The binder, a nanobody, covers a pocket on 8-oxo-dGTP diphosphatase from Eubacteriales. Strands rich in hydrophobic residues line this surface, bordered by an acidic helical stretch and by loops mixing greasy and charged side chains.

Target sequence: MRTVNVTAAIIERGREILISQRLKGSHMGLKWEFPGGKIEPGESPEECLRREIKEELDLDIRVGDRLMIVEHQYEELKVILYCYRCSYLGGETKAKDCHDFRWVVIGDLKSFDFAEADLPVVRYLTAQAGSDAGSD

Starting binder: QVQLQESGGGLVQAGGSLRLSCAASGFKFTPFTMGWYRQAPGKEREFVAAITNEGTTKYADSVKGRFTISRDNAKNTVYLQMNSLKPEDTAVYYCAALLDYMGVGIDYWGQGTQVTVSS

Predicted complex (target, then binder):
Amino acid sequence: MRTVNVTAAIIERGREILISQRLKGSHMGLKWEFPGGKIEPGESPEECLRREIKEELDLDIRVGDRLMIVEHQYEELKVILYCYRCSYLGGETKAKDCHDFRWVVIGDLKSFDFAEADLPVVRYLTAQAGSDAGSD
Amino acid sequence: QVQLQESGGGLVQAGGSLRLSCAASGFKFTPFTMGWYRQAPGKEREFVAAITNEGTTKYADSVKGRFTISRDNAKNTVYLQMNSLKPEDTAVYYCAALLDYMGVGIDYWGQGTQVTVSS
């Protein structure tokens, strides 16, 4: 049994959220994920997010509140996902270390084939959008 | 015990068809992206086709339009229907079960099945 700690960023730019497809080689890039990565030894989740997002997408972000922690079991791999709300600060989005990316409104998230570990986050965001419709 | 067992390979004339099967056991099949790869003598293993648990597919350009990947989650099985076969398709075909999240993943591989296409 192996446990890994990963972070994910819910990066908001206006009314849109950034999603990405992680792909190296020709066979991947089919599942969507919120951008992020593995937390390295001695690194805080916030430091991990800033590093990963800059490296993968060439973006600058402000890491905000932690939205949720997801525990997901993939056979012999247990994933602990630390999910943070983030603000876009700048940079032209580039697919540096991913196959593709999209800025999407929350209402469109369910049309994407997400990694299983990300599904609780998608459900949370879509539920919040429904209950937040009258506020601003 | 994780196992991917390929079958359906063999010798076929150019223009012919074969259907490969890969039966999976010893792990939860459904969340894995299933794929077929091939390796010809003296060459690196190359991607052929993949299919997600939701049915999204991708094909190598060299096989697009001729090969069809499918899966049956109830039988823990993935298939590759190969039509209009060419001598260039001659290779050992490997079944793979791939799960990759945030750069961390699990790869299971079969033993391979030989496909030989004679001219």
């Amino acid at each position: 049994m192996r446990t890994v700690n990963v972070t994910a960023a819910i990066i908001e730019r206006g009314r849109e959220i950034l999603i990405s497809q992680r792909l190296k080689g020709s066979h991947m890039g089919l599942k969507w994920e919120f951008p992020g990565g593995k937390i390295e030894p001695g690194e805080s989740p916030e430091e991990c997010l800033r590093r990963e997002i800059k490296e993968e997408l060439d973006l600058d972000i402000r890491v905000g509140d932690r939205l949720m922690i997801v525990e997901h079991q993939y056979e012999e791999l247990k994933v602990i996902l630390y999910c943070y709300r983030c603000s876009y600060l700048g940079g032209e989005t580039k697919a540096k270390d991913c196959h593709d990316f999209r800025w999407v409104v929350i209402g469109d998230l369910k049309s994407f084939d997400f990694a299983e570990a990300d599904l609780p986050v998608v459900r949370y965001l879509t539920a919040q959008a429904g209950s937040d419709a009258g506020s601003d | 015990q994780v196992q991917l067992q390929e079958s359906g390979g063999g010798l076929v004339q150019a223009g012919g068809s074969l259907r490969l099967s890969c039966a999976a056991s010893g792990f939860k099949f459904t969340p894995f992206t299933m794929g077929w790869y091939r390796q010809a003598p003296g060459k690196e293993r190359e991607f052929v086709a993949a299919i997600t648990n939701e049915g999204t597919t991708k094909y190598a350009d060299s096989v697009k339009g001729r090969f069809t990947i499918s899966r049956d989650n109830a039988k823990n099985t993935v298939y590759l229907q190969m039509n209009s076969l060419k001598p260039e398709d001659t290779a050992v075909y490997y079944c793979a079960a791939l799960l990759d999240y945030m750069g961390v993943g699990i790869d299971y591989w079969g033993q391979g099945t030989q496909v030989t296409v004679s001219s």

All structures and outcomes here come from computed predictions of the interface, with no affinity measured. Numbering runs sequentially along each chain rather than following an antibody scheme. Each round edits the template, meaning the best binder so far, and only an improvement replaces it.

Q: Binder Leu99 rests on target Tyr74, while binder Tyr101 fits among target Val6, Tyr74, Val79 and Ala117 and hydrogen-bonds to Asp118. Is p.Leu99Pro + p.Tyr101Gln favourable for binding?

A: Unfavourable, by prediction, with no reliable placement of the binder. Glutamine probably loses aromatic packing, and proline may distort CDR3.

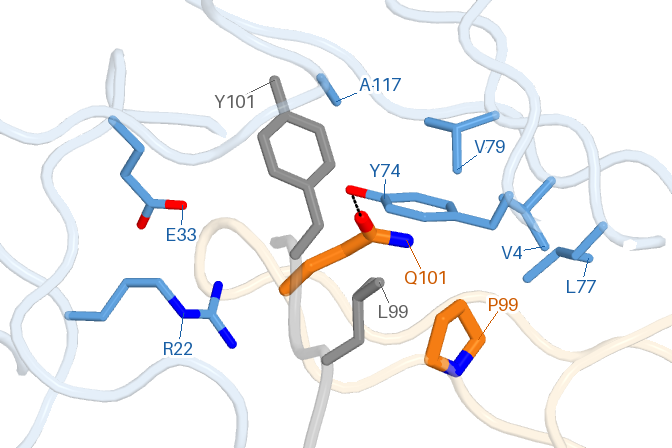
The edits p.Leu99Pro + p.Tyr101Gln appear with old side chains gray, new ones orange, and target residues, including Tyr74, Val79 and Ala117, blue. Throughout, dashed lines are the polar contacts of just the one model drawn; some don't hold up in repeat predictions, and the text doesn't count them.

Q: Binder Lys28 makes a backbone hydrogen bond to target Glu75, and binder Leu98 lies against target His27 and Met28. What effect does p.Lys28His + p.Leu98Thr have?

A: Negative in the model, leaving the binding geometry uncertain. Histidine could keep a backbone bond, so lost hydrophobic surface at 98 seems the likelier cause.

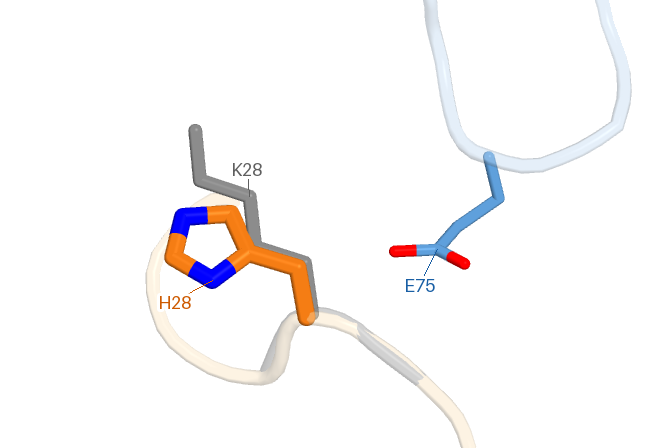
The edit p.Lys28His is overlaid on the template's pose beside target Glu75.

Q: Binder Asn53 hydrogen-bonds to target Lys31, and binder Thr56 grazes target Leu30 and Asp113. How would p.Asn53Gln + p.Thr56Arg fare?

A: Likely worse than the template. No dependable complex emerges, so contacts cannot explain the decline.

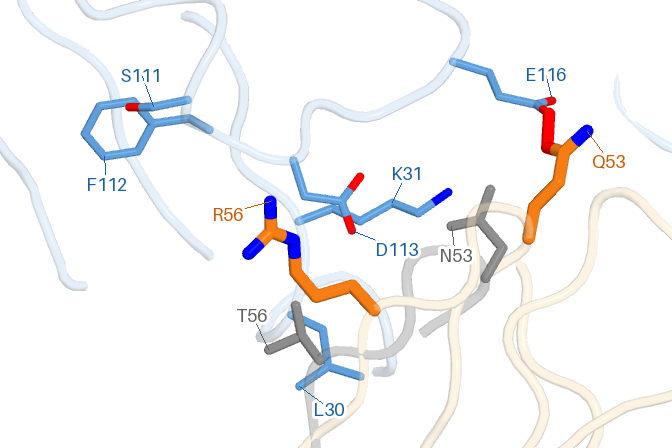
The edits p.Asn53Gln + p.Thr56Arg appear with target Leu30, Lys31 and Asp113.

Q: In CDR1, Pro31 brushes target Glu116 and Phe32 leans on target Glu75. Does p.Pro31Tyr + p.Phe32Lys favour binding?

A: It is predicted to be unfavourable, and the docking is unresolved. Losing both a rigid proline and an aromatic face may unsettle the loop.

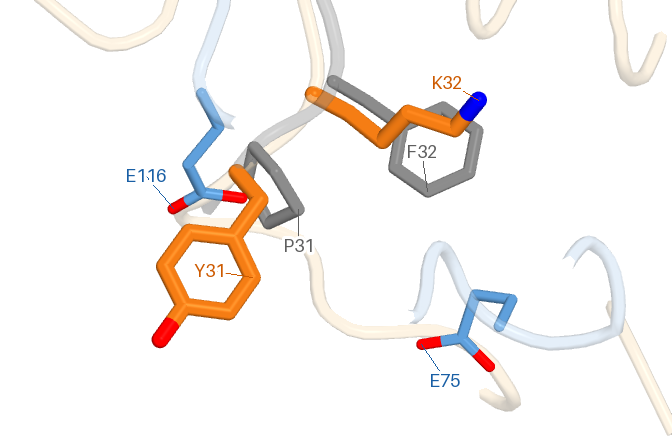
The edits p.Pro31Tyr + p.Phe32Lys are overlaid on the template's pose near target Glu75 and Glu116.

Q: Binder Lys58 lies along target Leu30, and binder Tyr101 occupies the pocket. What does p.Lys58Ser + p.Tyr101Arg do to binding?

A: The computed effect is negative, with no trustworthy arrangement. Despite nearby acids, arginine may substitute poorly for a ring among valines and alanines.

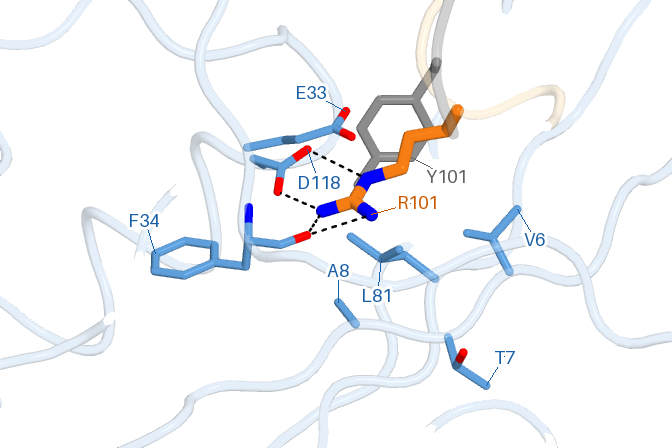
The edit p.Tyr101Arg appears with target Val6, Glu33 and Asp118.

Q: Binder Thr52 contacts target Leu30 and Lys31 and hydrogen-bonds to Asp113, an acid that binder Glu54 also touches. How would p.Thr52Val + p.Glu54Asn compare?

A: Likely worse than the template, with its placement in doubt. Valine lacks threonine's hydroxyl, a loss that may outweigh any relief of charge repulsion.

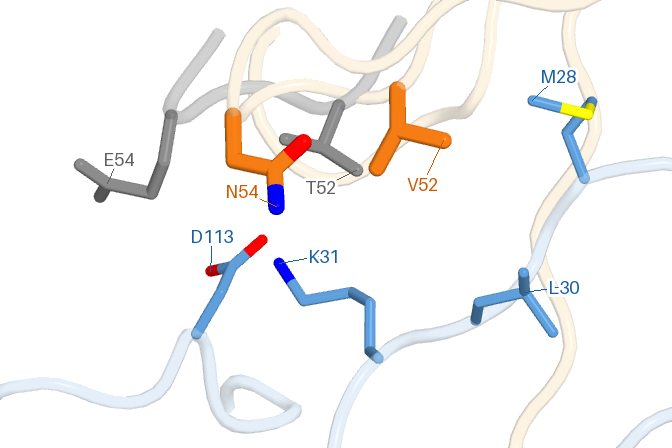
The edits p.Thr52Val + p.Glu54Asn appear with target Leu30, Lys31 and Asp113.

Q: Binder Glu54 faces the like-charged target Asp113, while binder Thr56 skims that residue and target Leu30. Is p.Glu54Ser + p.Thr56Gly favourable or unfavourable?

A: Neither; it looks neutral in the model, and the template stays. Ser54 hydrogen-bonds to target Asp113, while Gly56 only grazes target Leu30. Glycine's flexibility may offset the improved pairing.

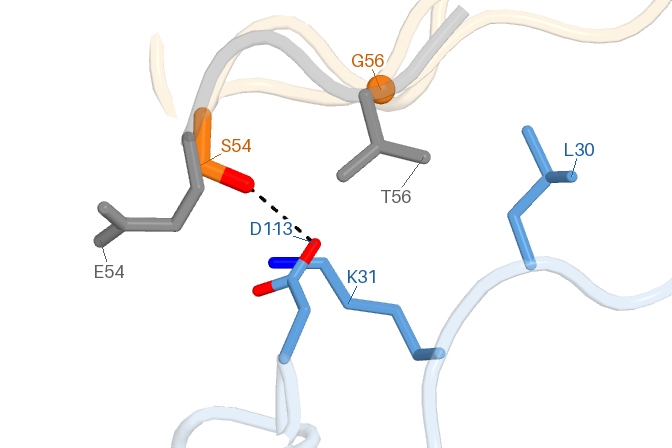
The edits p.Glu54Ser + p.Thr56Gly appear with target Leu30 and Asp113.

Q: Target Leu30 meets binder Ala50 lightly and binder Lys58 more fully. What is the effect of p.Ala50Ser + p.Lys58Thr?

A: Negative, as computed, without a settled binding mode. Two hydroxyls may suit this greasy patch poorly.

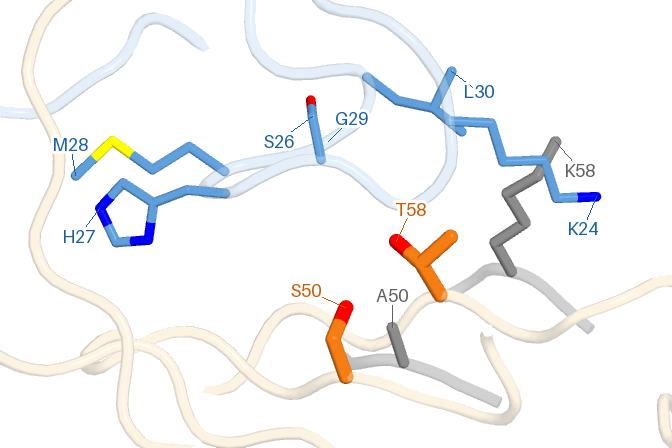
The edits p.Ala50Ser + p.Lys58Thr appear with target His27, Met28 and Leu30.

Q: Binder Asn53 hydrogen-bonds to target Lys31, and binder Glu54 still abuts target Asp113. How would p.Asn53Phe + p.Glu54Ser fare?

A: Likely better, and it becomes the template. Ser54 hydrogen-bonds to target Asp113, while Phe53 finds no lasting partner. Binder Pro31 gains target Tyr74, though CDR3 loses packing against target Ala8 and Lys38. Replacing repulsion with a hydrogen bond plausibly helps, but neither edit is tested alone.

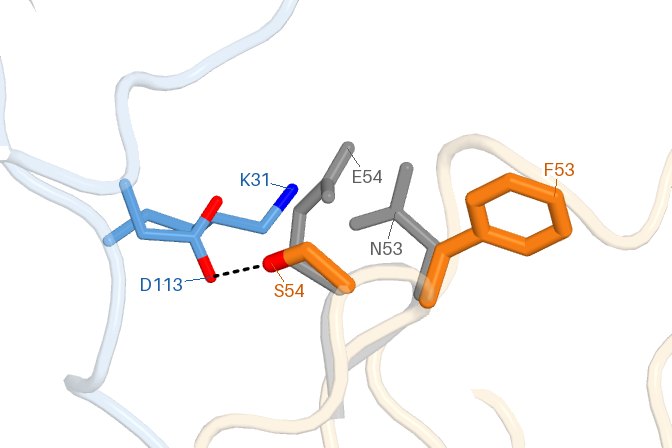
The edits p.Asn53Phe + p.Glu54Ser appear with target Lys31 and Asp113.

Q: Binder Thr30 just reaches target Glu116, and binder Ile106 skims target Tyr74 through Leu77. Is p.Thr30His + p.Ile106Tyr favourable?

A: Strongly unfavourable, by prediction, and no credible complex results. The larger rings may not fit at the interface's edges.

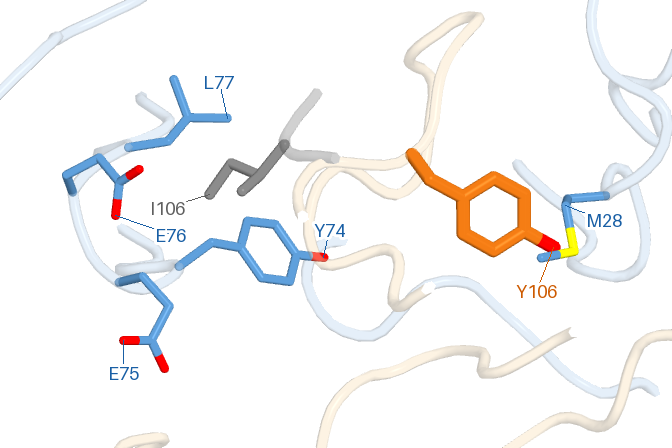
The edit p.Ile106Tyr is overlaid on the template's pose near target Tyr74 and Leu77.

Q: Binder Phe53 has no consistent contact, and binder Val104 sits against target Val4 and Leu77. What effect does p.Phe53Asn + p.Val104Ile have?

A: Positive in the model, so both edits carry forward. Restored Asn53 hydrogen-bonds to target Lys31 and Glu116, and Ile104 meets target Val4 and Lys38. Binder Thr33 and Ala96 gain target Met28, while packing lapses between binder Phe32 and target Glu75, and binder Tyr101 and target Glu33. Polar pairing and extra hydrophobic bulk may both contribute.

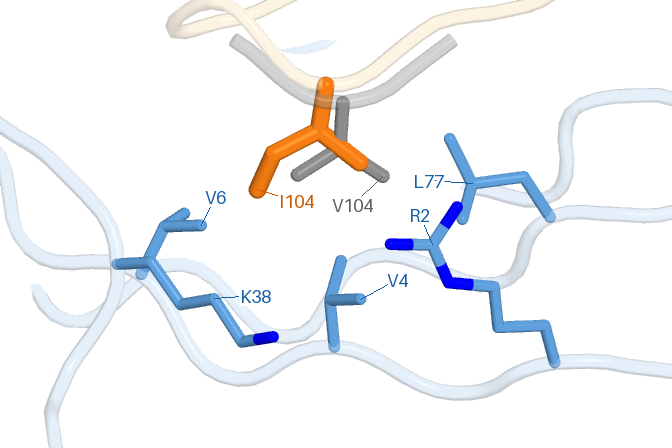
The edit p.Val104Ile appears with target Val4, Lys38 and Leu77.

Q: Binder Ala50 now touches target Met28, and binder Asp100 lies against target Lys24, near the like-charged Glu33. How would p.Ala50Leu + p.Asp100Glu compare?

A: Likely far worse than the template. Leu50 reaches target Met28 and Leu30, and Glu100 meets target Gly25 and hydrogen-bonds to the Ser26 backbone. However, binder Thr33, Tyr37 and Ala96 all lose target Met28, suggesting that leucine displaces it from its niche.

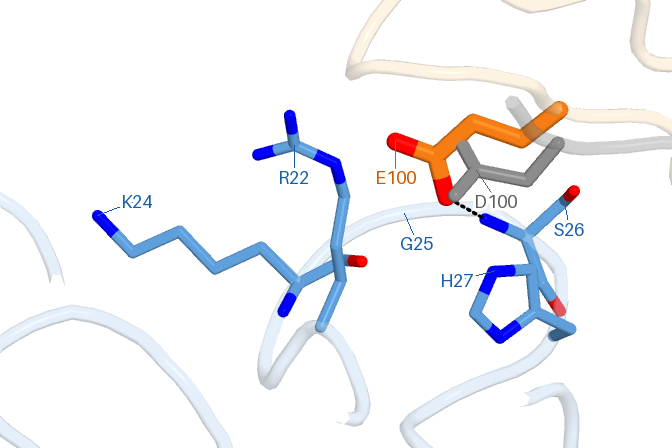
The edit p.Asp100Glu appears with target Lys24, Gly25 and Ser26.

Q: Binder Lys58 contacts target His27 and Leu30, and binder Gly105 brushes target Lys24. Does p.Lys58Ala + p.Gly105Arg favour binding?

A: It is predicted to be favourable, and becomes the template. Ala58 keeps target Leu30, while Arg105 and binder Leu98 both gain target Leu23. Arginine's long aliphatic stem may matter more than its charge, though the edits' shares are unknown.

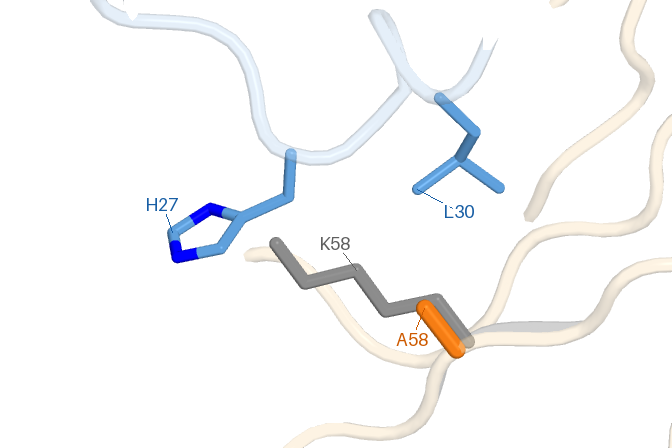
The edit p.Lys58Ala appears with target His27 and Leu30.

Q: Binder Gly35 grazes target Met28, and binder Leu98 bridges target Leu23 and Met28. What does p.Gly35His + p.Leu98Thr do to binding?

A: The computed effect is strongly negative. Both new residues only skim target Met28, and binder Thr33, Ala50 and Ala96 lose their packing against it. Histidine may crowd the niche while threonine removes one wall.

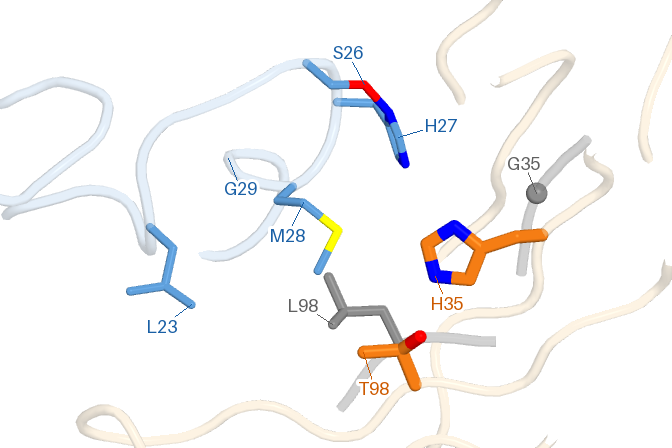
The edits p.Gly35His + p.Leu98Thr appear with target Leu23 and Met28.

Q: Binder Thr33 and Ala50 both cradle target Met28. How would p.Thr33Met + p.Ala50Phe fare?

A: Likely far worse than the template, with no convincing fit. The bulkier pair probably fills the space that the target's methionine needs.

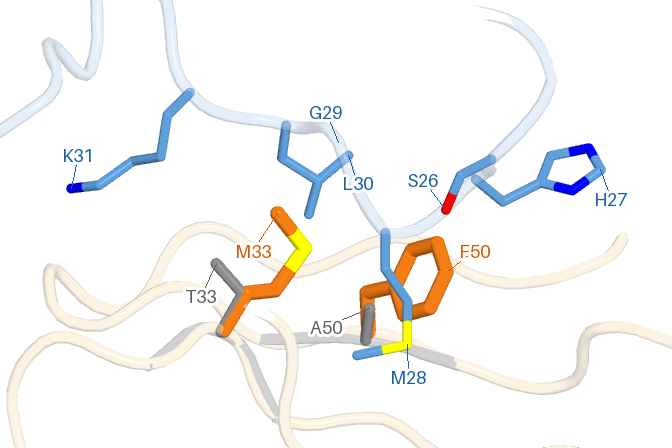
The edits p.Thr33Met + p.Ala50Phe are overlaid on the template's pose near target Met28 and Leu30.

Q: Binder Pro31 rests on target Tyr74, and binder Ala97 lightly touches target Met28. Is p.Pro31Thr + p.Ala97Val favourable?

A: Strongly unfavourable, by prediction. Thr31 only brushes target Glu116, and Val97 has no stable partner. Other binder residues gain target Tyr74, Glu75 and Leu77, but binder Thr33, Tyr37 and Ala96 release target Met28, suggesting a costly shift across the surface.

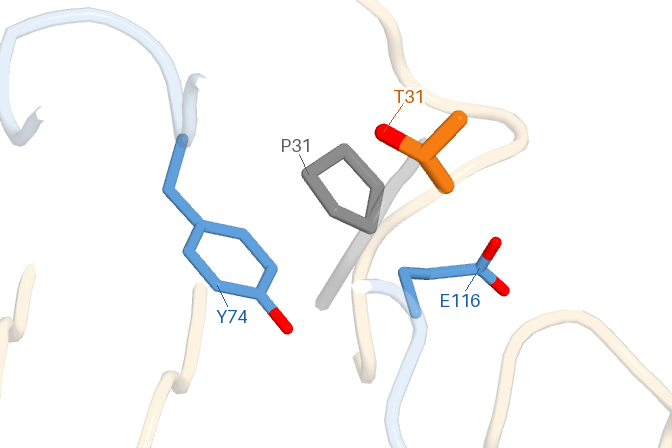
The edit p.Pro31Thr appears with target Tyr74 and Glu116.

Q: Binder Asp100 touches target Leu23 near Glu33. Binder Met102 contacts target Val6, Gly36, Gly37 and Glu33, with a backbone hydrogen bond to the last. What is the effect of p.Asp100Glu + p.Met102Ser?

A: Neutral in the model, so the template stays. Glu100 behaves like aspartate, and Ser102 keeps target Val6 and the backbone bond, which may matter more than side-chain bulk. Tolerance of Glu100 here also points toward Leu50 as the earlier problem.

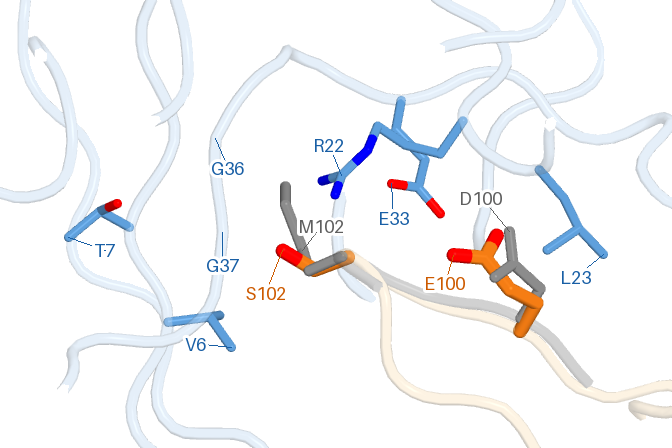
The edits p.Asp100Glu + p.Met102Ser appear with target Val6, Leu23 and Glu33.

Q: Binder Ala50 sits against target Met28, which binder Ala97 just reaches. How would p.Ala50Met + p.Ala97Tyr compare?

A: Likely far worse than the template, and the binder cannot be reliably placed. Crowding around target Met28 is again plausible.

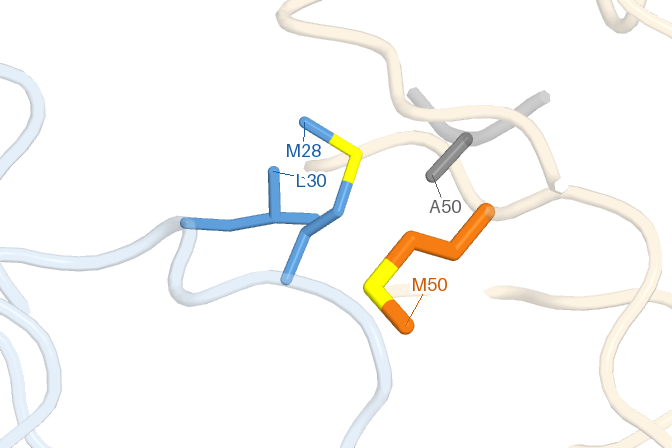
The edit p.Ala50Met appears with target Met28 and Leu30.

The best design overall carries p.Glu54Ser + p.Lys58Ala + p.Val104Ile + p.Gly105Arg. It has a confidently modelled interface and is predicted to do far better than the start.

Final binder: QVQLQESGGGLVQAGGSLRLSCAASGFKFTPFTMGWYRQAPGKEREFVAAITNSGTTAYADSVKGRFTISRDNAKNTVYLQMNSLKPEDTAVYYCAALLDYMGIRIDYWGQGTQVTVSS

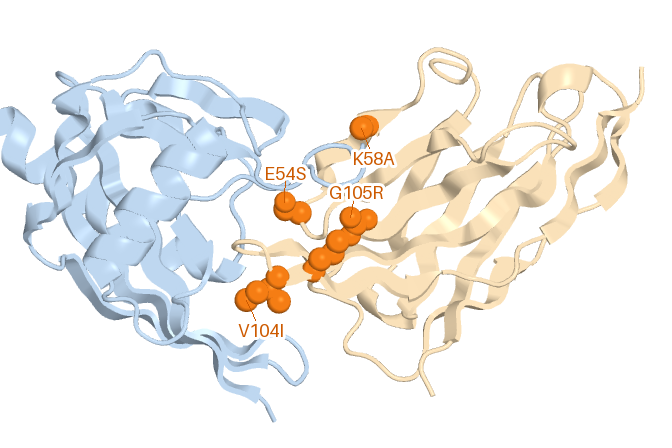
The whole final complex shows the target in pale blue and the binder in pale orange, with side chains that differ from the start as orange spheres.

Q: What does this target want from a binder?

A: In CDR3, the predictions favour aromatic Tyr101 bonded to target Asp118, a backbone bond from position 102 to target Glu33, and hydrophobic Leu99 and Ile104 against target Tyr74 and Val4 respectively. Binder Leu98 and Arg105 cover target Leu23. In CDR2, they favour small, uncharged polar residues (Thr52, Asn53, Ser54 and Thr56) facing target Lys31, Asp113 and Glu116, while alanine suffices at 58.

They also favour room for target Met28 among binder Thr33, Tyr37, Ala50, Ala96 and Leu98. Although paired edits leave individual contributions uncertain, the predictions argue against added bulk around that niche, especially at binder position 50, against an acid facing target Asp113, and against trading binder Leu98 or Tyr101 for polar, non-aromatic side chains.